# A Helical Minibinder on the Strand Face of Ethylene-Inducing Xylanase 2

The target is ethylene-inducing xylanase 2, a member of a family of enzymes that cut xylan, a major polysaccharide of plant cell walls. The binder is a helical minibinder of 63 residues.

Target sequence: MITFSSLLVTFSAISTSLAIPGSILPKRSPMNFVLQRNESSLVRRATPNYEQDYTTGGDVIYTPSGSSFTVDWSTEDDFVVGLGWTTGSTNPINFSGTFGIGSGTALLSIYGWSENPLVEYYIVEDSASPPSFGTVKGSVTSDGSSYTIWENQRVNEPSIVGTATFNQYISVRSSPRKSGTVTVENHFQAWAALGMNLGTLNYQVLAVEGWGGEGAATQTVS

Starting binder sequence: DDEERERQLIELMEERIRVMERVVEKAIEAGGRNMEEYMEKFMRILQRFLRTLEDYIELKLRQ

Computed backbone of the complex, before any changes:
């Protein structure tokens, strides 16, 4: 009989650092086959506790429910809606669903902020008619694709601390997808290696952003 | 091009159906609470779906 995954939240396994591969053997050393117990399942996110619902006008229908949300829009104005956590982390984010764009610009991203320094960041998993994201700074390979890393500056624009000037750090996946796992730590480390450091993490969500068109999406986050 | 536009319209129609289904599921889960809000959301999405369908039909008639 299986035990609920909440029993796996007791972090006594943190002291165990050995990495061990799975059950199907290649024709290699048995040492490579020593079991890896559920290491990824020991690093779990809490149930999403933050609903992002930012609109500047337009017709945006955002419907969150538990760990999922839908959005349907027809708007010239910018919106950012999504679901996630009030405090970000480097733990992986799982997302699955749909992202259907009829016109205009839209992004499906991990989206968040830090303070000190004040930074708005994106890990763009899919897009339609994307804007220029600023200056190309480098690349990172993560979760089965390369990502181009951009840096941009916003001057006197809305932020989590009011009108401010701040940098944006943006990874853009070269092989778009509407479902997957984002290993957030890989992006944060790659950004830091480029001198693009985050401060104290504020909220972090799986988001849909768009403007100048219409579309609809359904996403589940964990 | 018309082929790409057709695919976009089909995808958007399909997604709007999914979103309407989700709104209905939420209304049922809520057990009748906030029914006016859910019905308003449903009707707004339905109207957008019908507009998307009209655009699709117009595209096909021009071909």
């Amino acid at each position: 009989m299986i035990t609920f995954s909440s029993l796996l939240v007791t972090f006594s396994a943190i002291s165990t650092s050995l990495a061990i591969p799975g059950s199907i053997l290649p024709k290699r050393s048995p040492m490579n086959f020593v079991l890896q117990r559920n290491e990824s399942s020991l690093v779990r996110r809490a149930t999403p506790n933050y609903e992002q619902d930012y609109t500047t006008g337009g017709d945006v229908i955002y419907t969150p429910s538990g760990s999922s949300f839908t959005v349907d829009w027809s708007t010239e104005d910018d919106f950012v809606v999504g679901l996630g956590w009030t405090t970000g982390s480097t733990n992986p984010i799982n997302f699955s669903g749909t992202f259907g764009i009829g016109s205009g610009t839209a992004l499906l991203s991990i989206y968040g902020w830090s303070e000190n320094p004040l930074v708005e960041y994106y890990i763009v998993e899919d897009s339609a008619s994307p804007p220029s994201f600023g200056t190309v700074k480098g690349s990172v390979t993560s979760d089965g694709s390369s990502y181009t890393i951009w840096e941009n500056q916003r001057v006197n624009e809305p932020s989590i601390v009011g009108t401010a000037t701040f940098n944006q750090y943006i990874s853009v996946r070269s092989s778009p997808r509407k479902s997957g796992t984002v290993t957030v730590e890989n992006h944060f480390q790659a950004w830091a290696a480029l001198g693009m450091n985050l401060g104290t993490l504020n909220y972090q969500v799986l988001a849909v952003e768009g403007w100048g068109g219409e579309g609809a999406a359904t996403q589940t986050v964990s | 091009d018309d082929e790409e536009r057709e695919r976009q319209l089909i995808e958007l129609m399909e997604e709007r159906i999914r979103v309407m289904e989700r709104v209905v599921e939420k209304a049922i889960e809520a057990g009748g609470r906030n029914m006016e809000e859910y019905m308003e959301k449903f009707m707004r999405i339905l109207q957008r779906f019908l507009r998307t369908l009209e655009d699709y039909i117009e595209l096909k008639l021009r071909q």

Both the structures and the binding outcomes described here are computed from models of the two proteins together; none is a laboratory measurement.

The site lies on strands of the target. It is rich in threonine and serine (T63, S65, T70, S74, T98, T218), with acidic residues at D59, D72 and E214, a nonpolar patch around I61, and small residues at G100, G102, G215, A216 and A217. Two binder helices cover it. On helix 1, R5 hydrogen-bonds to the backbone of G102, E15 reaches T98 and T218, R16 forms salt bridges with D72 and E214, and V19 and R22 rest against T70. On helix 2, K41, R44, I45 and R48 lie over D59, I61, Y62 and D72. Each step below is compared with the baseline, the best design so far.

**Step 1.** The substitution is I45W. In the baseline, I45 on helix 2 is in contact with the target's I61 and D72. With tryptophan, predicted binding is far weaker, and the baseline stays. The model no longer settles on a trustworthy arrangement, so no new contacts can be read. A likely reason is size: the large aromatic ring may not fit where isoleucine sat.

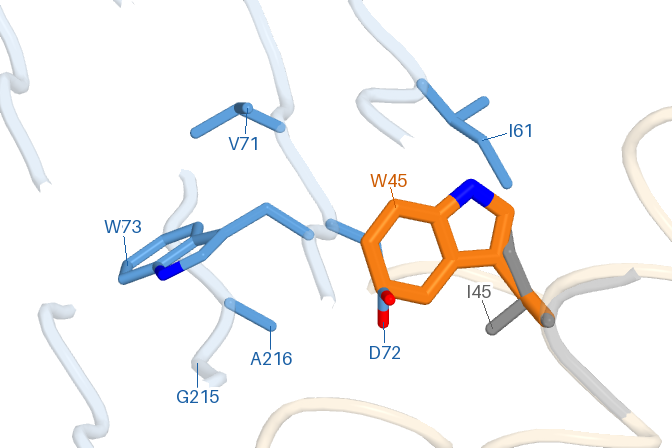
Close-up of I45W laid onto the earlier pose, with the old side chain gray, the new one orange and target residues including I61 and D72 blue. Only one of the repeated predictions is pictured each time, with dashes for its possible hydrogen bonds; only those that persist from model to model count as bonds in the text.

**Step 2.** Next comes R22L, on helix 1, where R22 lies against the target's T70. Predicted binding is essentially unchanged, and the baseline is kept. L22 touches both T70 and T218, but the binder shifts slightly in its modelled position and E15 gives up its hydrogen bond to T218. The gain and the loss may offset each other.

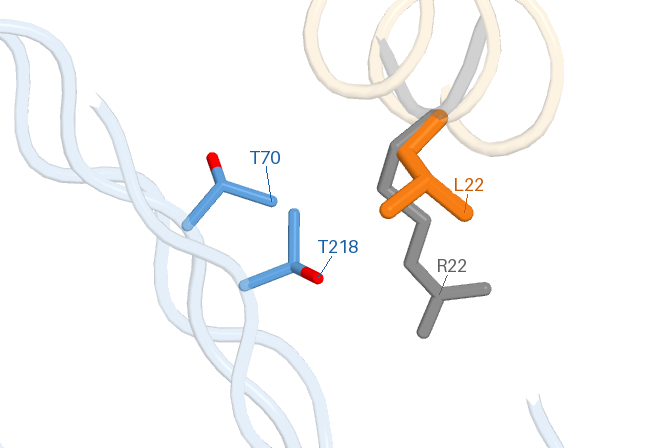
Close-up of R22L with the target's T70 and T218, the old binder laid onto the new pose.

**Step 3.** The substitution Q8Y falls near the start of helix 1, where Q8 makes only marginal contact with the target's I101 and G102. The variant ranks far lower in the predictions, so the baseline stands. Y8 still only grazes I101, while its neighbor R5 loses the hydrogen bond to the backbone of G102. The bulk of the tyrosine ring may disturb this edge, although Q8 itself contributes little there.

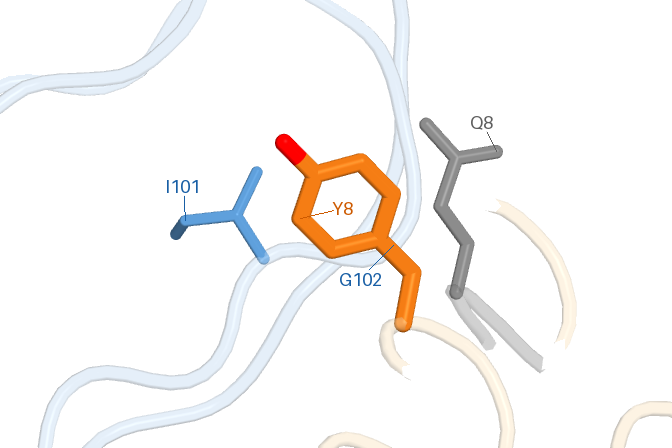
Close-up of Q8Y with the target's I101 and G102.

**Step 4.** V23I adds a single carbon to a helix 1 side chain that sits at the margin of the target's T63. Predicted binding is improved, and V23I becomes part of the baseline. The listed contacts hardly change, since I23 also stays at the margin of T63. They do not explain the gain; a little more nonpolar surface is one possibility.

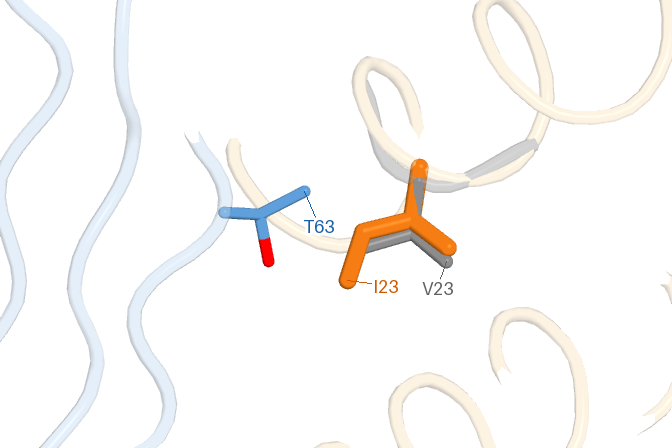
Close-up of V23I with the target's T63.

**Step 5.** Position 45 is tried again, this time as I45L. The isoleucine touches I61 and D72 of the target. The leucine variant is predicted to bind more weakly, and the baseline is retained. L45 keeps both contacts, and I23 now meets T63, but K41 loses its hydrogen bond to the backbone of Y62. That lost bond may account for part of the drop, though leucine is no larger than isoleucine and its own contacts look intact.

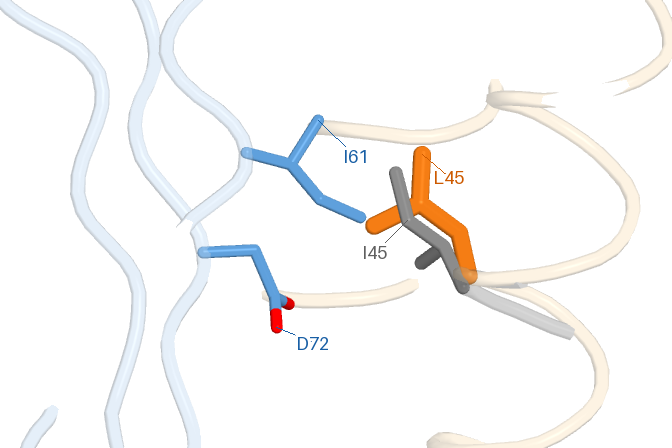
Close-up of I45L with the target's I61 and D72, the old binder laid onto the new pose.

**Step 6.** R16Y replaces a central residue of helix 1. R16 forms salt bridges with the target's D72 and E214 and hydrogen-bonds to the backbone of W73. Predicted binding is far weaker, and the baseline does not change. The modelled complex is too uncertain to yield contacts for Y16. Tyrosine carries no positive charge to answer the two acids, which is the probable reason.

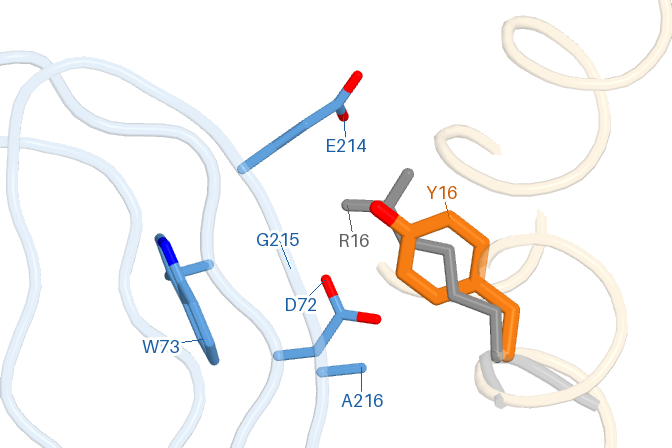
Close-up of R16Y laid onto the earlier pose, with target residues including D72, W73 and E214.

**Step 7.** With K41R, one basic residue on helix 2 replaces another. K41 rests against the target's I61 and hydrogen-bonds to T63 and to the backbone of Y62. The arginine variant ranks lower in the predictions and is not carried forward. R41 reproduces every one of those contacts, so they offer no explanation. Equal charge, evidently, does not guarantee an equal outcome.

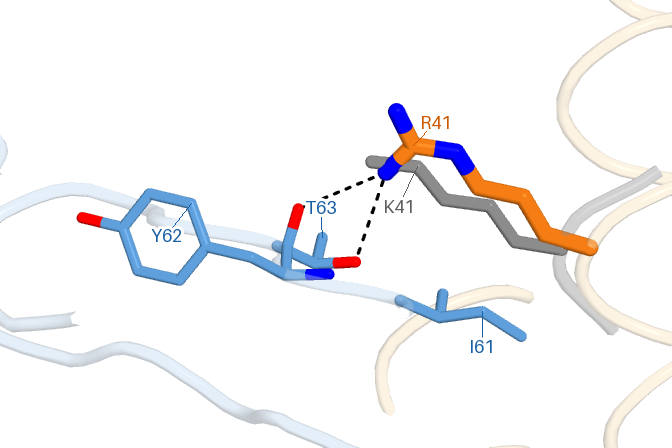
Close-up of K41R with the target's I61, Y62 and T63.

**Step 8.** Two substitutions arrive together on helix 2: I45V and R48H. I45 touches I61 and D72, while R48 forms salt bridges with D59 and D72 and hydrogen-bonds to their backbones. Predicted binding is stronger, and both changes enter the baseline. V45 keeps its two contacts. H48 hydrogen-bonds to D59 and D72 and lies against W73 and S74. Nearby, R44 gains a hydrogen bond to the backbone of V60 and R51 one to S74, while K41 loses its bond to T63. The smaller side chains may let the helix settle better, but the pair does not show which change matters.

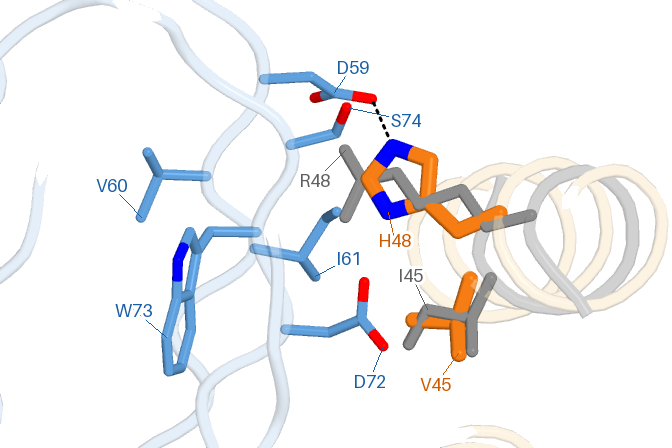
Close-up of I45V and R48H with target residues including D59, I61, D72 and W73.

**Step 9.** E15M exchanges an acidic side chain on helix 1 for a nonpolar one of similar length. E15 hydrogen-bonds to the target's T98 and also touches A216. Predicted binding is much reduced, and the baseline remains. No dependable arrangement emerges from the model, so the contacts of M15 are unknown. Losing a charged group in this threonine-rich area is a plausible cause.

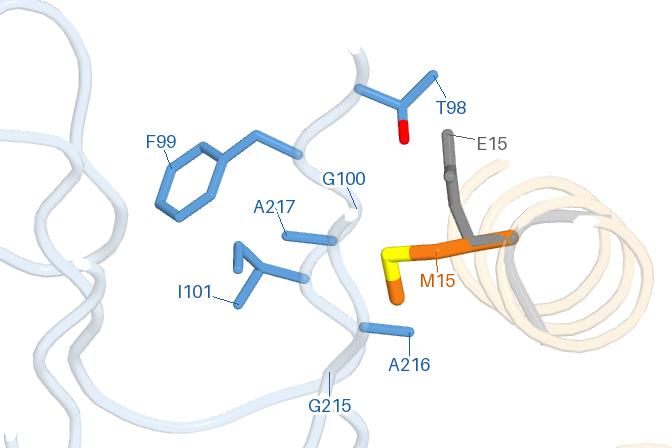
Close-up of E15M laid onto the earlier pose, with target residues including T98, G100 and A216.

**Step 10.** The same residue is now cut short by E15A, which removes the group that bonds to T98 and most of the side chain that reaches A216. Again the variant ranks far lower in the predictions, and E15 stays in the baseline. The model is once more too unsure for contacts to be read. Alanine has neither the charge nor the reach of glutamate, and either lack could be responsible.

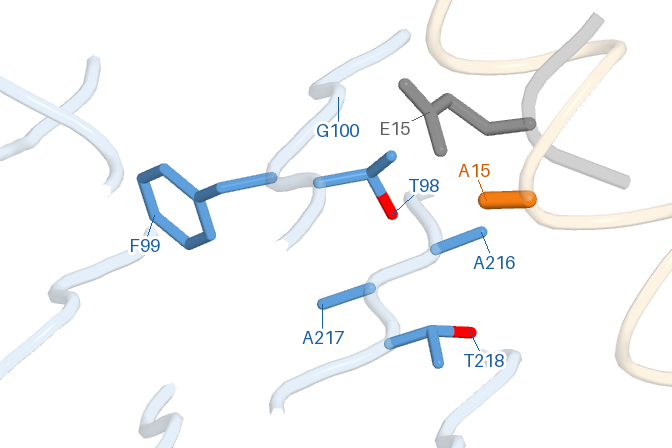
Close-up of E15A with target residues including T98, G100 and A216.

**Step 11.** H48Y tests the histidine introduced earlier, which hydrogen-bonds to D59 and D72 and lies against W73 and S74 of the target. With tyrosine, predicted binding is far weaker, and H48 is kept. Y48 still bonds to D59 and now touches I61, but its bond to D72 is gone, as are the hydrogen bonds from R44 to the backbone of V60 and from R51 to S74. Tyrosine is not basic, a probable handicap between two acids.

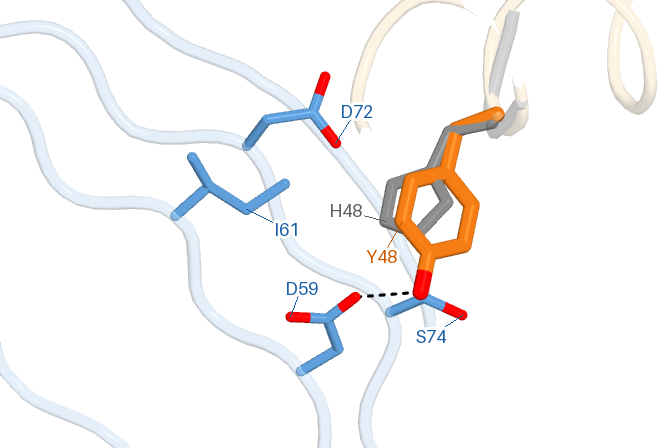
Close-up of H48Y with the target's D59, I61, D72 and S74, the old binder laid onto the new pose.

**Step 12.** R16P returns to the arginine that pairs with D72 and E214 and bonds to the backbone of W73. The outcome is a far lower predicted rank, and the baseline holds. No reliable contacts can be given for P16. Proline removes the positive charge and also tends to break a helix, so both effects may contribute.

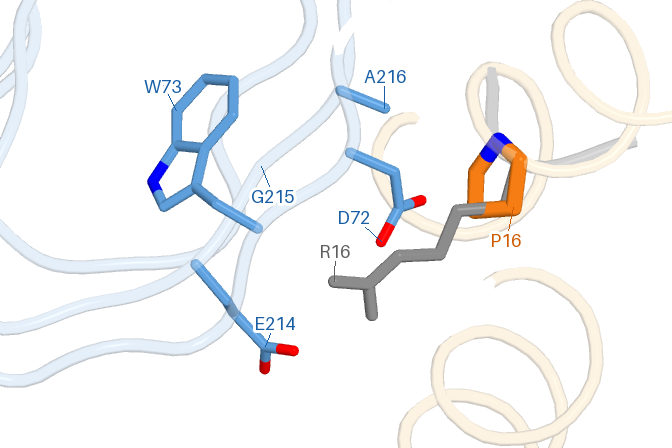
Close-up of R16P laid onto the earlier pose, with target residues including D72, W73 and E214.

**Step 13.** K26A trims a long basic side chain on helix 1 that lies against the target's S65. Predicted binding is improved, and alanine joins the baseline. A26 itself has only slight contact with T63 and S65. Around it, I23 and Y38 now meet T63 and E29 hydrogen-bonds to S65, while contacts from E11 to G100 and E15 to A216 are lost, along with the bond from R51 to S74. The smaller residue probably makes room for its neighbors.

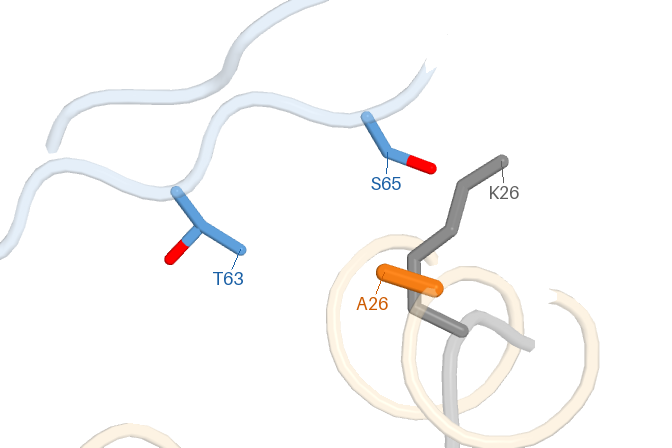
Close-up of K26A with the target's T63 and S65.

**Step 14.** Two helix 1 substitutions are made at once, R18Q and I23D. R18 lies against the target's T98, and I23 against T63. Predicted binding is about the same, so the baseline is not replaced. Q18 has little contact with T98 or T218, and E15 no longer rests against T98. D23 touches T63 and T70 and hydrogen-bonds to T70. That new polar contact may compensate for lost nonpolar surface, but the pair cannot separate the two effects.

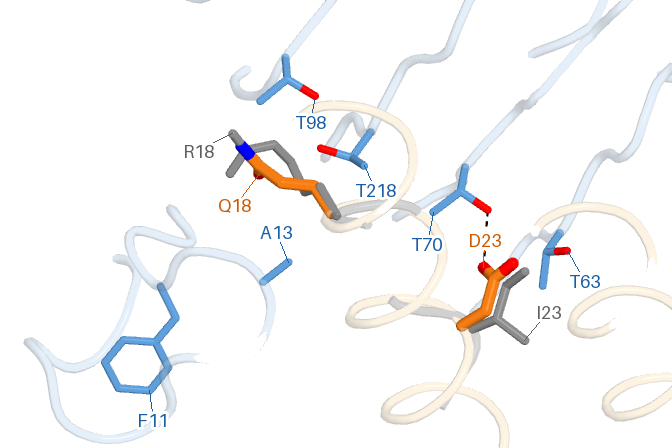
Close-up of R18Q and I23D with target residues including T63, T70, T98 and T218, the old binder laid onto the new pose.

**Step 15.** E15K reverses the charge at position 15, where glutamate hydrogen-bonds to T98 and also touches G100. Predicted binding is unchanged to within a small margin, and E15 remains. K15 still lies against T98 but makes no hydrogen bond there, and R18 loses its own contact with T98. Since lysine is also long and charged, those features may matter more here than the sign of the charge.

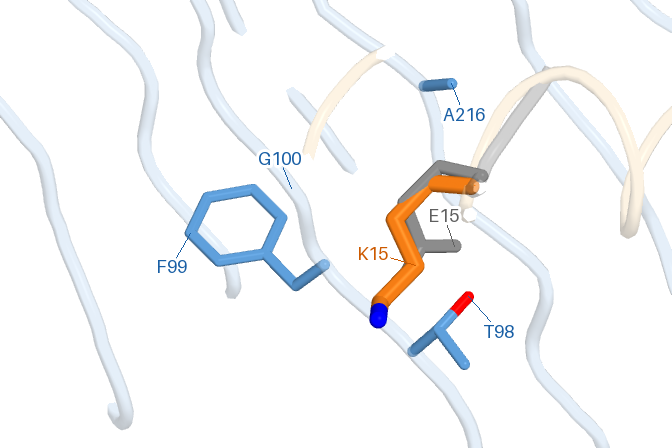
Close-up of E15K with the target's T98, F99, G100 and A216.

**Step 16.** R5K and V19K are introduced together on helix 1. R5 hydrogen-bonds to the backbone of G102, and V19 rests against T70. The double variant is predicted to bind far more weakly, and the baseline stands. K5 preserves its bond. K19 gains many contacts, among them hydrogen bonds to T63, T70 and the backbone of I61, yet E15, R18 and I23 lose contacts with G100, T98 and T63. Placing a charge where valine sat may be costly, but neither substitution can be blamed alone.

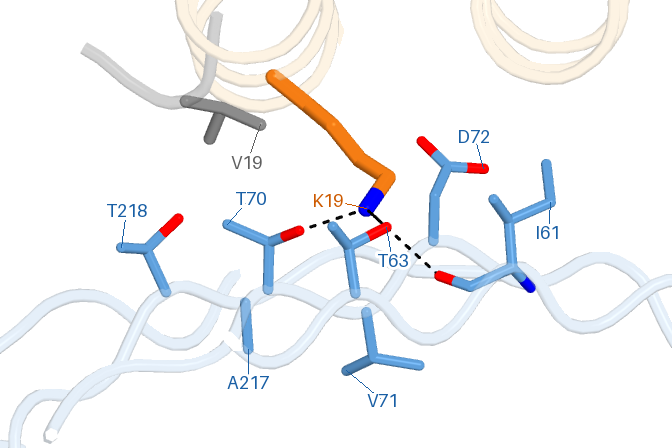
Close-up of V19K with target residues including I61, T63, T70 and D72.

**Step 17.** V19Q changes position 19 by itself, again replacing the valine that touches T70. Predicted binding is weaker, and V19 is retained. Q19 keeps T70 and adds hydrogen bonds to the backbones of V71 and A217, but the same contacts of E15, R18 and I23 disappear as in the previous step. A longer, polar side chain seems to gain its own bonds at its neighbors' expense.

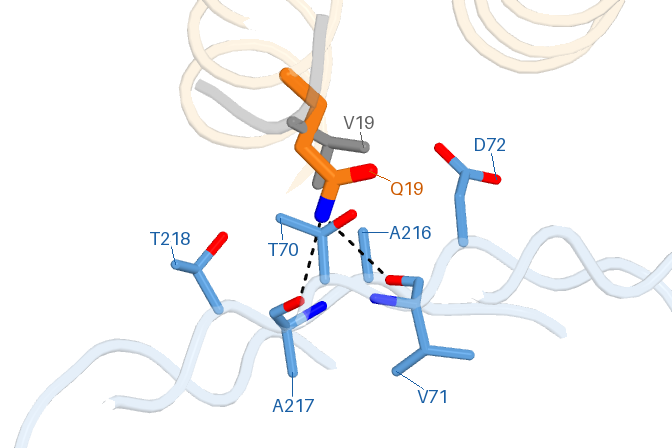
Close-up of V19Q with target residues including T70, V71 and A217.

**Step 18.** R18Q is now tried alone, with R18 in contact with the target's T98. Predicted binding is again about the same, and the baseline keeps its arginine. Q18 only skims T98 and T218. The contact of R18 with T98 therefore appears to add little, perhaps because threonine offers no charge for arginine to pair with.

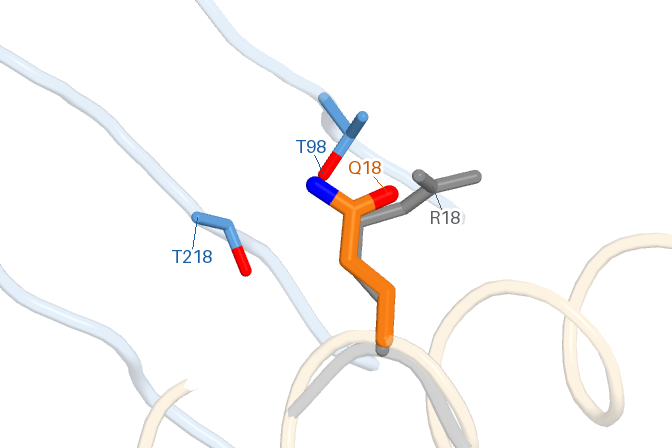
Close-up of R18Q with the target's T98 and T218.

The best design overall is the baseline left by step 13. It carries V23I, K26A, I45V and R48H, and its predicted binding is far stronger than that of the starting design.

Final binder sequence: DDEERERQLIELMEERIRVMERIVEAAIEAGGRNMEEYMEKFMRVLQHFLRTLEDYIELKLRQ

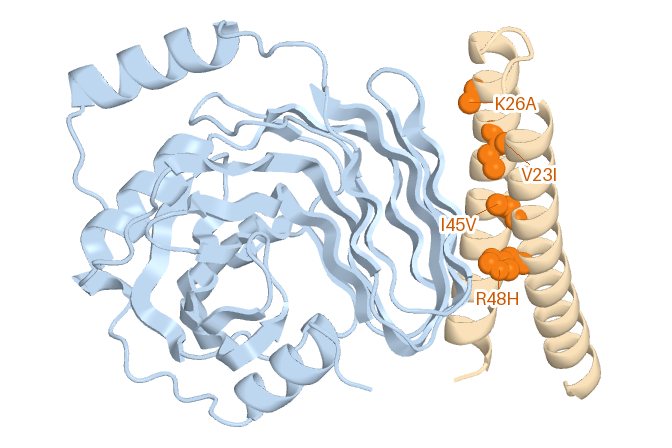
The whole final complex, target pale blue and binder pale orange, with the side chains that differ from the start shown as orange spheres.

**What this target wants from a binder**

The predictions favor a basic side chain wherever the binder faces the target's acids. R16, between D72 and E214, is the clearest case, since neither tyrosine nor proline is tolerated. Position 48, near D59 and D72, accepts arginine or histidine but not tyrosine; whether histidine is the better of the two is unsettled, because it arrived with I45V. K41 is preferred over arginine for reasons the contacts do not reveal.

Over I61, position 45 favors a modest nonpolar side chain: isoleucine or valine, with leucine weaker and tryptophan far worse. Position 19, against T70, favors compact valine over glutamine, and probably over lysine, which was tried only alongside R5K. Near T63 and S65, isoleucine at 23 improves on valine, and alanine at 26 improves on lysine. Position 15, near T98, favors a long charged side chain, either glutamate or lysine, over methionine or alanine.

Positions 18 and 22 are more forgiving: glutamine at the first and leucine at the second leave the prediction about level. What to avoid is bulk at positions 8 and 45, loss of positive charge beside D72, and the assumption that more contacts mean better binding. The variants at position 19 gain hydrogen bonds and still rank lower.